# Nanobody variants against a bacterial DUF1292 domain-containing protein

The starting design was a 118-residue nanobody (VHH), modelled against a bacterial DUF1292 domain-containing protein at a site rich in acidic and aromatic residues.

Target sequence: MANENKKFVLCIENKDCDDLEIRKVYLVVPDLESEADGYLRIIDESGEDYLYPNSYFIPLQLSDEIKEVLSVSK

Starting design: EVQLVESGGGLVQAGGSLRLSCAASGFLVHYNPMGWYRQAPGKQRVVVASINYSGTTNYPDSVKGRFTISRDNAKNTVYLQMNSLKPEDTAVYYCAKINQKMTRVAHWGQGTQVTVSS

Predicted complex (target, then binder):
Amino acid sequence: MANENKKFVLCIENKDCDDLEIRKVYLVVPDLESEADGYLRIIDESGEDYLYPNSYFIPLQLSDEIKEVLSVSK
Amino acid sequence: EVQLVESGGGLVQAGGSLRLSCAASGFLVHYNPMGWYRQAPGKQRVVVASINYSGTTNYPDSVKGRFTISRDNAKNTVYLQMNSLKPEDTAVYYCAKINQKMTRVAHWGQGTQVTVSS
């Protein structure tokens, strides 16, 4: 239940953004201003959030079970 | 493709001012850390100003209070206002796109010469 609002994206591109790993799943922090400008705010493995072009990702529709595993894998 | 084009360099008398410009393409300066670096003859390239995505700026003590980094998001351009220039500020100045973690420069501009005469 608590994880149903979390959104995850798959990285498919890292051109000029080599901090990103292609085929890695990232948690999205909602940020309406950056999204309007074509950027997603994502959390990496350190727990820090960073901004990258939204075109470098595709959204994932994940089960609550998978979302929970991804949320505690830290 | 990422491109950074500096302009505004030149010869200026000590005590004078210059404004450097860096026109960026291939990314938005609003959402990427940016910096100005300089390299004097025979010296290492060093940072003189940085601005992060939230607008927070940082300067080394050698230029603090004299140099100001800013950006114009509509023009996708970063500026360095340099006031109270000294002969030791003579260098090639580089615009830089810094990675999101701010651990390294991702892209450099070609540089613009600033020469401060005594």

All structures here were computed, and each effect on binding reflects a prediction model's assessment of the interface rather than a measurement. Residues are numbered sequentially along each chain, without an antibody numbering scheme.

In the binder's CDR1, Leu28 lay against target Tyr39, and Tyr31 sat where a target helix met the strands. Tyr53 of CDR2 rested on target Leu51. In CDR3, Gln100 and Lys101 lay over target Tyr50, while Lys97, Asn99, Arg104 and His107 met an acidic target loop carrying Asp16, Asp18 and Asp19. Framework residue Val2 also touched that loop. Each variant was made from the best design so far, called the parent, and compared with it.

## CDR1 and CDR3 over the target's tyrosines

L28F, in CDR1, weakened predicted binding. Leu28 had rested against target Tyr39 and hydrogen-bonded to it through the backbone. The larger, stiffer phenylalanine may have fitted poorly there, but the variant could not be placed reliably, so its contacts were unknown.

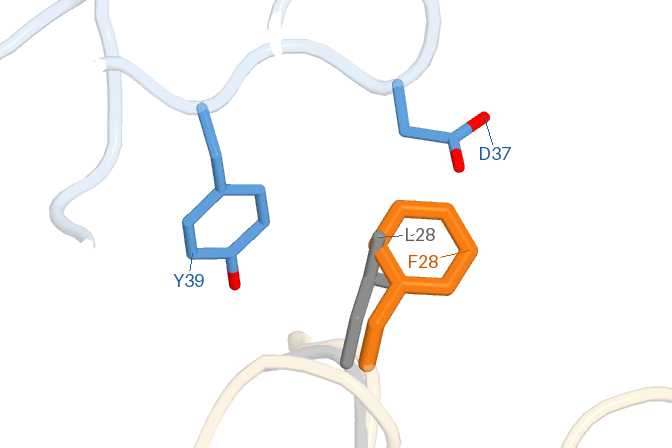
L28F beside target Asp37 and Tyr39, with the old side chain in gray, the new one in orange and target residues in blue. Only one of the repeated predictions is pictured each time, with dashes for its possible hydrogen bonds; the text counts only contacts that most of the models share.

Y31M and Q100F together underperformed by a wide margin in silico. Tyr31 had contacted target Ser34, Asp37, Tyr39 and Leu51, with a hydrogen bond to Asp37. Gln100 had lain against target Tyr50 and Tyr52 and bonded to the backbone of Leu51. Neither new side chain offered equivalent polar groups. No dependable pose emerged, and the two effects could not be separated.

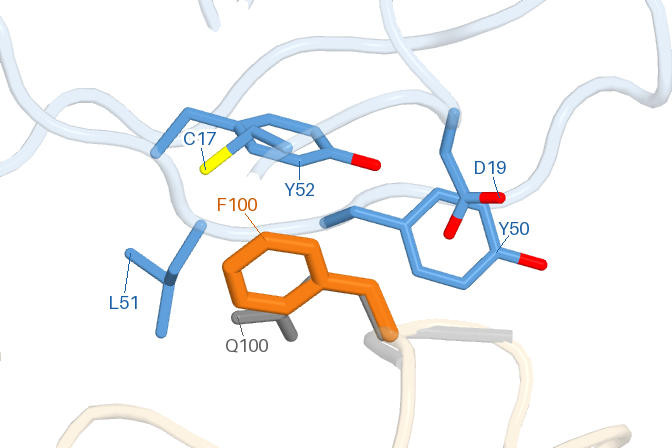
Q100F overlaid on the parent's pose, near target Asp19, Tyr50, Leu51 and Tyr52.

With L28R, predicted affinity fell. Arginine might seem suited to the nearby target Asp37, but the model found no convincing placement for this variant. Since an aromatic and a charged replacement both fared worse, a compact aliphatic side chain appeared to suit target Tyr39 better.

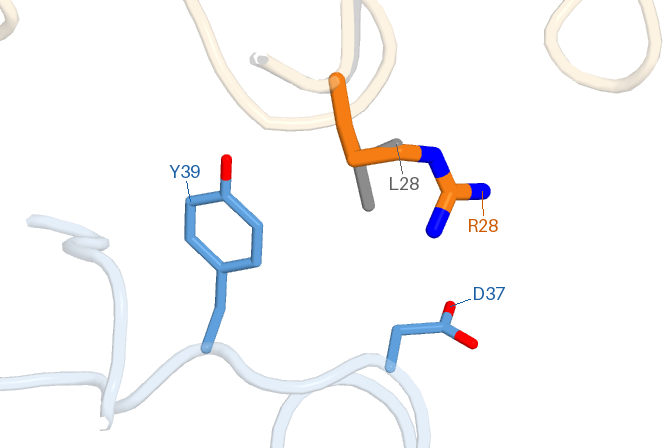
L28R next to target Asp37 and Tyr39.

K101Y, in CDR3, made predicted binding much weaker. Lys101 had formed a salt bridge with target Asp44 while lying along Tyr50. Tyrosine offered a ring but no positive charge, so losing the ion pair was a plausible cause, although the pose was too uncertain to confirm it.

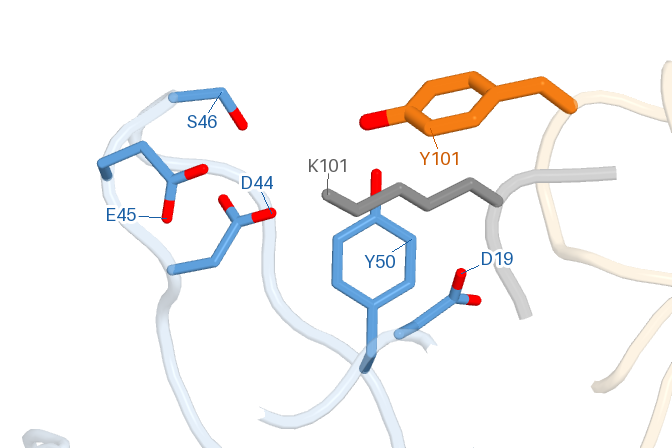
K101Y overlaid on the parent's pose, with target Asp19, Asp44 and Tyr50.

## The CDR2 edge, the helix and the acidic loop

S54Y, in CDR2, outperformed the parent in silico and was carried forward. Ser54 had made no consistent contact, whereas the longer tyrosine just reached target Arg41 and Asp49. Extending the edge of the interface may have helped, though such light contact explained the gain only in part.

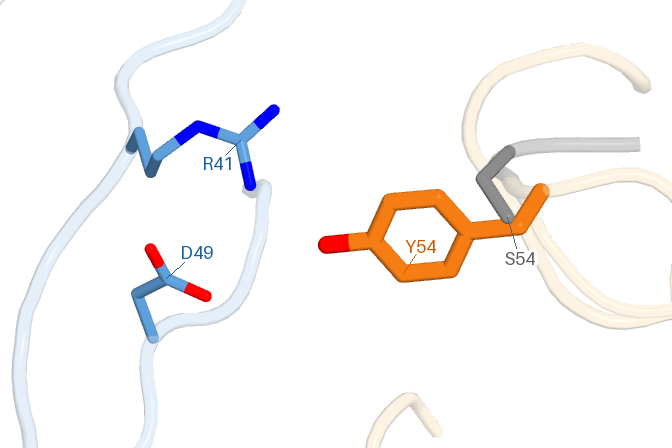
S54Y with target Arg41 and Asp49.

Combining Y31H with Q100G sent predicted affinity sharply down and left the pose unresolved. Histidine shortened the side chain that had hydrogen-bonded to target Asp37. Glycine removed the one lying against target Tyr50, Leu51 and Tyr52, and probably loosened CDR3. Either mutation, or both, could have been responsible.

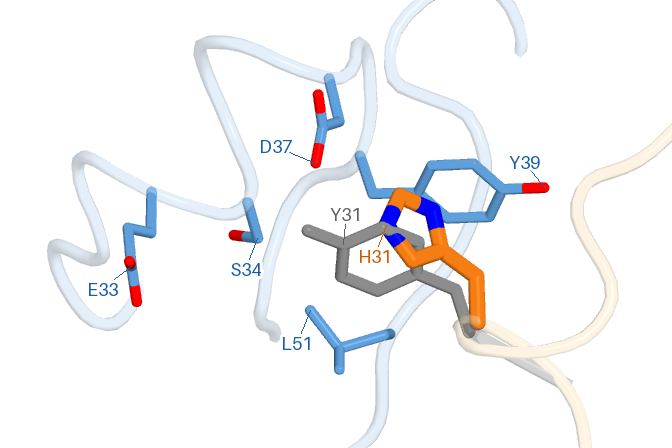
Y31H overlaid on the parent's pose, among target Ser34, Asp37, Tyr39 and Leu51.

H30R with R104S strengthened predicted binding, and both mutations passed into the parent. His30 had lacked a steady partner, but Arg30 formed salt bridges with Glu33 and Asp37 on the target helix. Ser104 replaced a salt bridge to target Asp18 with a hydrogen bond, and binder Asn99 gained a bond to the same aspartate. Matching the helix's negative charge was a likely benefit, but neither mutation was tested alone.

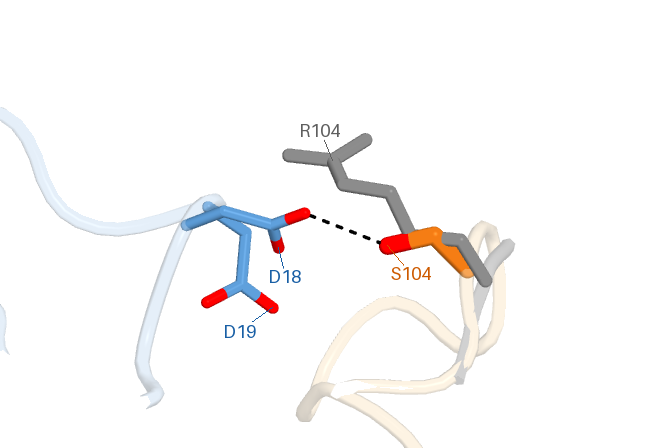
R104S beside target Asp18 and Asp19.

Y31R greatly lowered predicted affinity. Arginine kept the tyrosine's neighbours, hydrogen-bonded to target Ser34 and formed a salt bridge with Asp37. However, binder Arg30 lost its bridge to target Glu33, and binder Val2 and Lys97 lost contact with target Asp16. The adjacent arginines may have competed for one acidic patch, and a flexible chain probably filled the site less well than a ring.

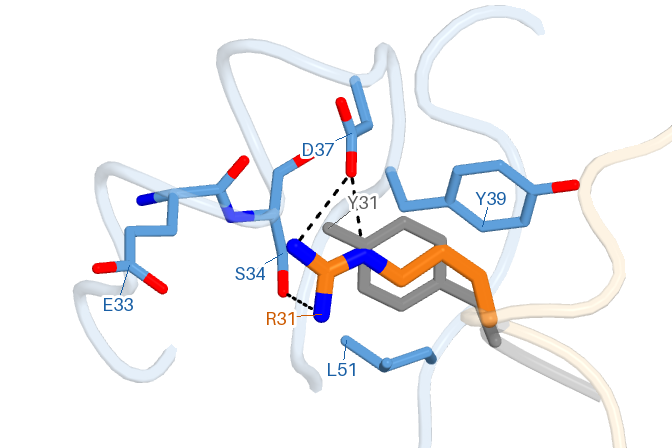
Y31R among target Glu33, Ser34, Asp37, Tyr39 and Leu51.

The variant carrying N32M and N99E underperformed badly in silico. Met32 still touched target Tyr39 but gave up the asparagine's hydrogen bond to it. Glu99 bonded to the backbone of target Asp18 and Asp19, yet brought its negative charge close to theirs. Binder Ser104 also lost its bond to Asp18, and Gln100 its packing against target Leu51. Repulsion was a reasonable suspect, though N32M may have contributed.

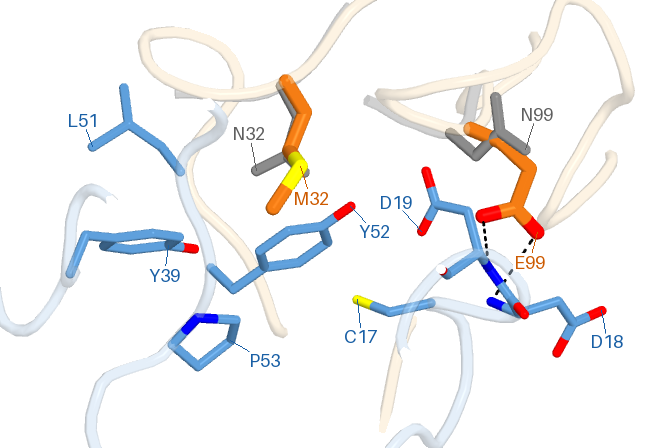
N99E and N32M with target Asp18, Asp19, Tyr39 and Leu51.

## CDR1 and CDR2 around target Tyr39 and Leu51

When Y31I was paired with Y53D, predicted binding became far weaker. Isoleucine could not reproduce the hydrogen bond from Tyr31 to target Asp37. Tyr53 had bonded to target Arg41 and covered Leu51, and aspartate put a negative charge near that nonpolar residue on an already acidic surface. Without a trustworthy pose, both explanations remained tentative.

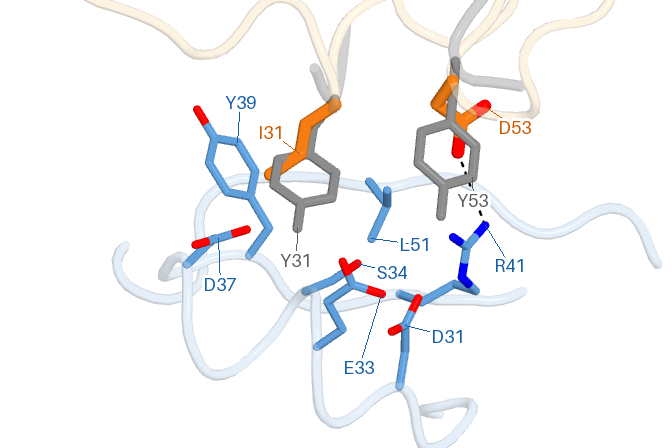
Y31I and Y53D near target Asp37, Tyr39, Arg41 and Leu51.

Y31K underperformed the parent in silico. Like arginine, lysine hydrogen-bonded to target Ser34 and paired with Asp37, and again binder Arg30 lost its salt bridge to target Glu33. The two single mutations suggested that a positive charge here gained one ion pair at the expense of another while sacrificing the aromatic ring.

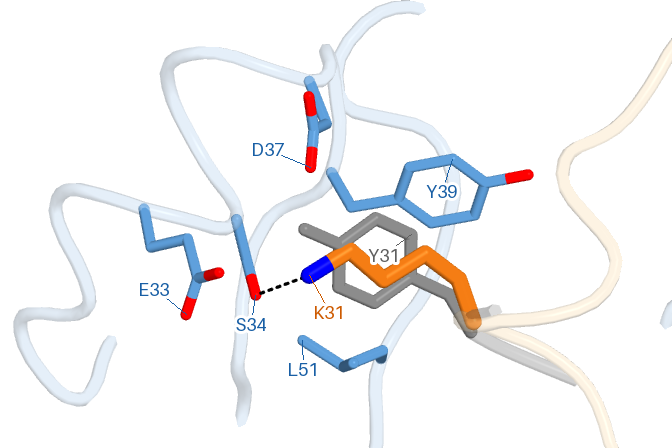
Y31K with target Glu33, Ser34, Asp37, Tyr39 and Leu51.

M34V plus Y53S left predicted affinity about level, and the parent was retained. Binder position 34 had no steady target contact with either side chain. Ser53 only grazed target Leu51 and lost the bond to Arg41, but binder Tyr54 gained hydrogen bonds to target Arg41 and Asp49. At target Asp16, binder His107 took over from Val2 and Lys97, while Arg30 lost its bridge to target Asp37. Gains and losses apparently balanced.

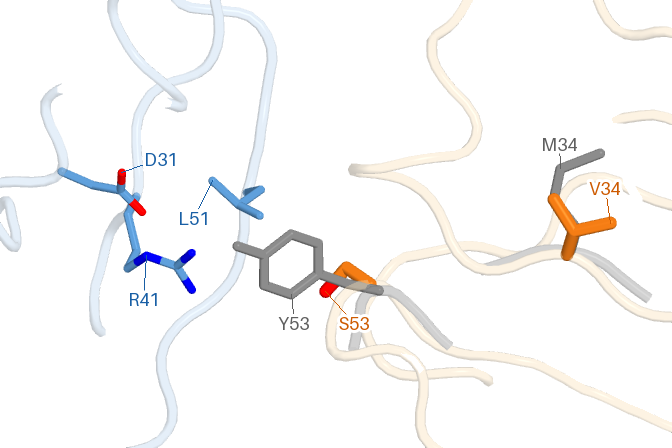
Y53S and M34V, shown with target Asp31, Arg41 and Leu51.

L28N together with Y54F reduced predicted affinity. The polar Asn28 only brushed target Asp37 and Tyr39, and the backbone hydrogen bond to Tyr39 disappeared. Phe54, lacking a hydroxyl, lost the light contact with target Arg41 and Asp49. Binder Val2 and Lys97 also let go of target Asp16, so the decline could not be traced to one site.

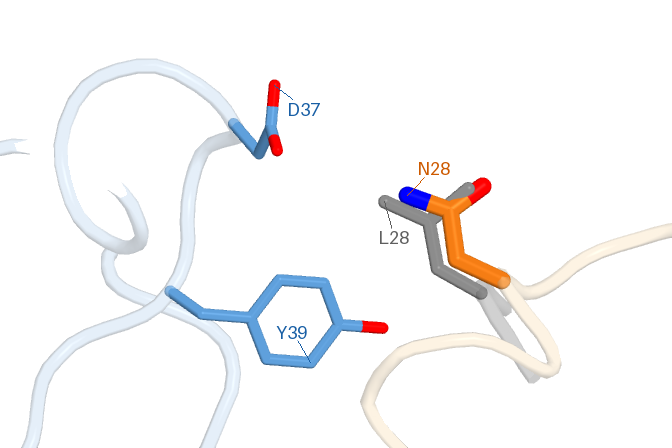
L28N beside target Asp37 and Tyr39.

## Along the Asp49–Tyr52 strand and its flanks

After Q100D, predicted binding was much weaker. Gln100 had linked two parts of the target, bonding to Asp19 through its own backbone and to the Leu51 backbone through its side chain. The variant had no reliable pose, but aspartate probably fitted poorly because it was shorter, lacked the amide's hydrogen-bond donor and carried a negative charge toward target Asp19 and Asp44.

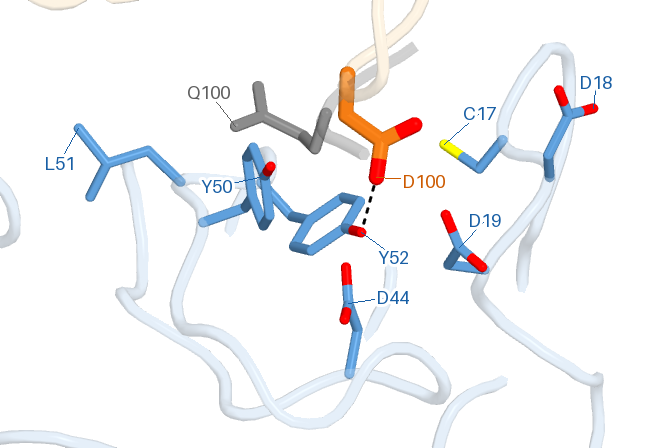
Q100D among target Asp19, Asp44, Tyr50, Leu51 and Tyr52.

R30K and Y53H jointly raised predicted affinity, and this variant became the parent. Lys30 kept the salt bridges to target Glu33 and Asp37. His53 gave up the tyrosine's contacts with target Arg41 and Leu51, instead bonding to the Asp49 backbone and resting on Tyr50. Binder Tyr54 gained a hydrogen bond to target Asp49, and His107 replaced Val2 and Lys97 at target Asp16. The smaller ring may have let CDR2 settle against the strand, though its share of the gain was not isolated.

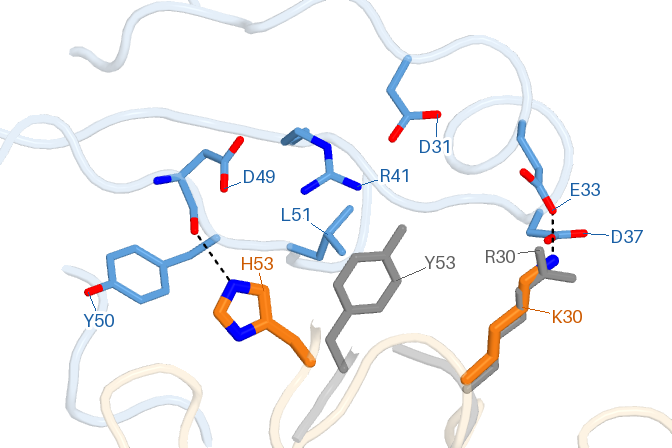
Y53H and R30K with target Glu33, Asp37, Arg41, Asp49, Tyr50 and Leu51.

H53S with N99K underperformed heavily in silico. Serine lost the histidine's hold on target Asp49 and Tyr50 and only skimmed Leu51. Lys99 formed a salt bridge with target Asp18, but binder Ser104 and His107 lost their hydrogen bonds to the same loop. New bonds from binder Tyr31 to the target's Glu33 backbone and from Tyr54 to target Arg41 evidently did not compensate.

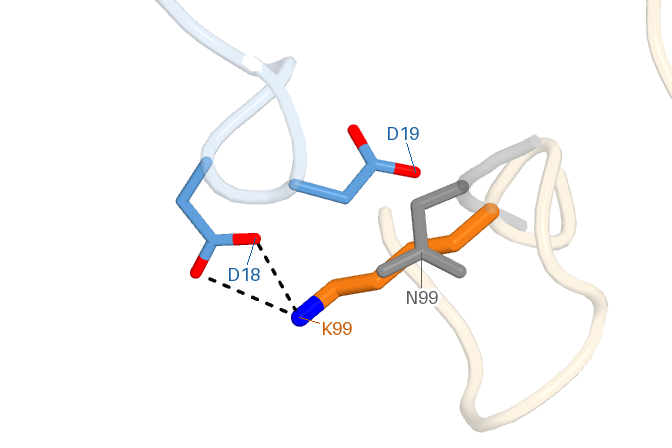
N99K near target Asp18 and Asp19.

With N32P and Y54F, predicted affinity dropped steeply. Proline removed the hydrogen bond from Asn32 to target Tyr39, and binder Leu28 lost its backbone bond to that tyrosine too, perhaps because CDR1 changed shape. Phe54 could not hydrogen-bond to target Asp49 and kept only slight contact with it. Both loops lost polar anchors, and either loss could have mattered more.

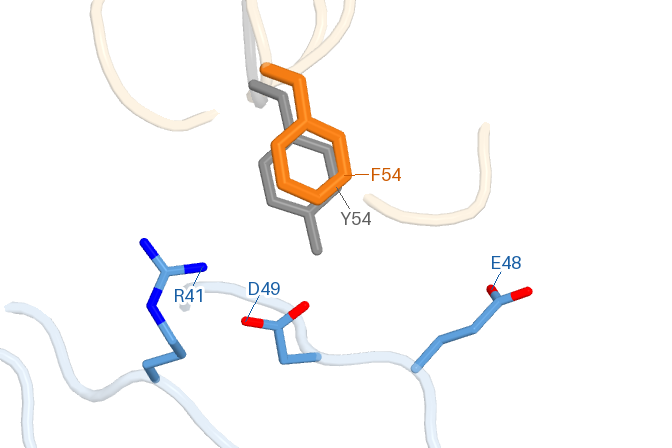
Y54F beside target Arg41, Glu48 and Asp49.

Y54G combined with N99K gave far weaker predicted binding. Glycine lost contact with target Asp49, and the neighbouring binder His53 moved from target Asp49 and Tyr50 onto Leu51. In CDR1, Leu28 lost contact with target Asp37, while Tyr31 gained a bond to the Glu33 backbone. Lys99 again paired with target Asp18, but both N99K variants also disturbed CDR2, so the lysine's own effect remained unknown.

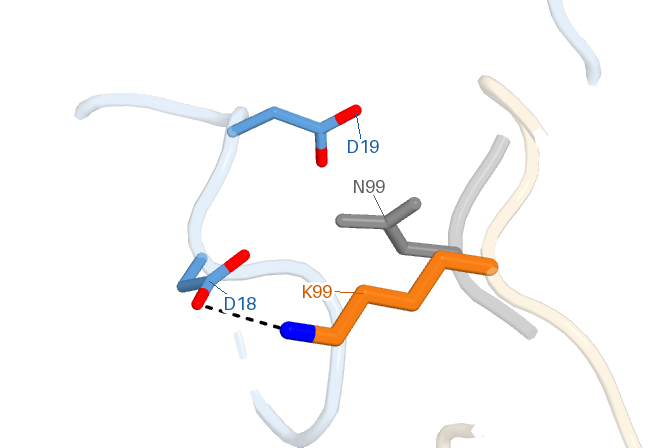
N99K shown with target Asp18 and Asp19.

## The whole interface

The best design carried H30K, Y53H, S54Y and R104S relative to the start. It far outperformed the starting design in silico, and its interface was predicted with moderate confidence.

Final design: EVQLVESGGGLVQAGGSLRLSCAASGFLVKYNPMGWYRQAPGKQRVVVASINHYGTTNYPDSVKGRFTISRDNAKNTVYLQMNSLKPEDTAVYYCAKINQKMTSVAHWGQGTQVTVSS

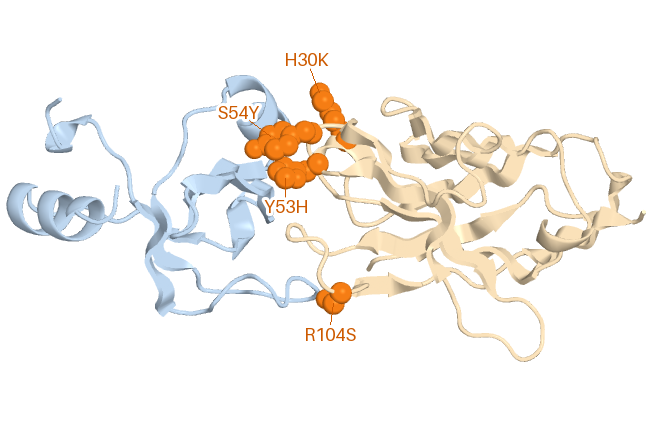
The final complex, with the target in pale blue, the binder in pale orange and side chains that differ from the start as orange spheres.

Against the target helix and Tyr39, the predictions favored a CDR1 with an aliphatic Leu28, lysine or arginine at position 30, and Tyr31 supplying both a ring and a hydrogen bond. Along the target's Asp49 and Tyr50, they favored rings able to hydrogen-bond, namely binder His53 and Tyr54. In CDR3, they favored the neutral amide of Gln100 against the strand and the positive Lys101 beside target Asp44. The polar binder residues Asn32, Asn99, Ser104 and His107 completed the hydrogen bonding. Evidence for positions 30, 32, 53, 99 and 104 came only from paired mutations, and His107 was never varied.

The predictions disfavored acidic side chains near the target's aspartate loop, a bulkier or charged residue at binder position 28, and every variant that replaced Tyr31, Gln100 or Lys101. Although the site was acidic, a new salt bridge did not by itself raise predicted affinity. Positive charge fared best where it reached target carboxylates without displacing existing packing or hydrogen bonds.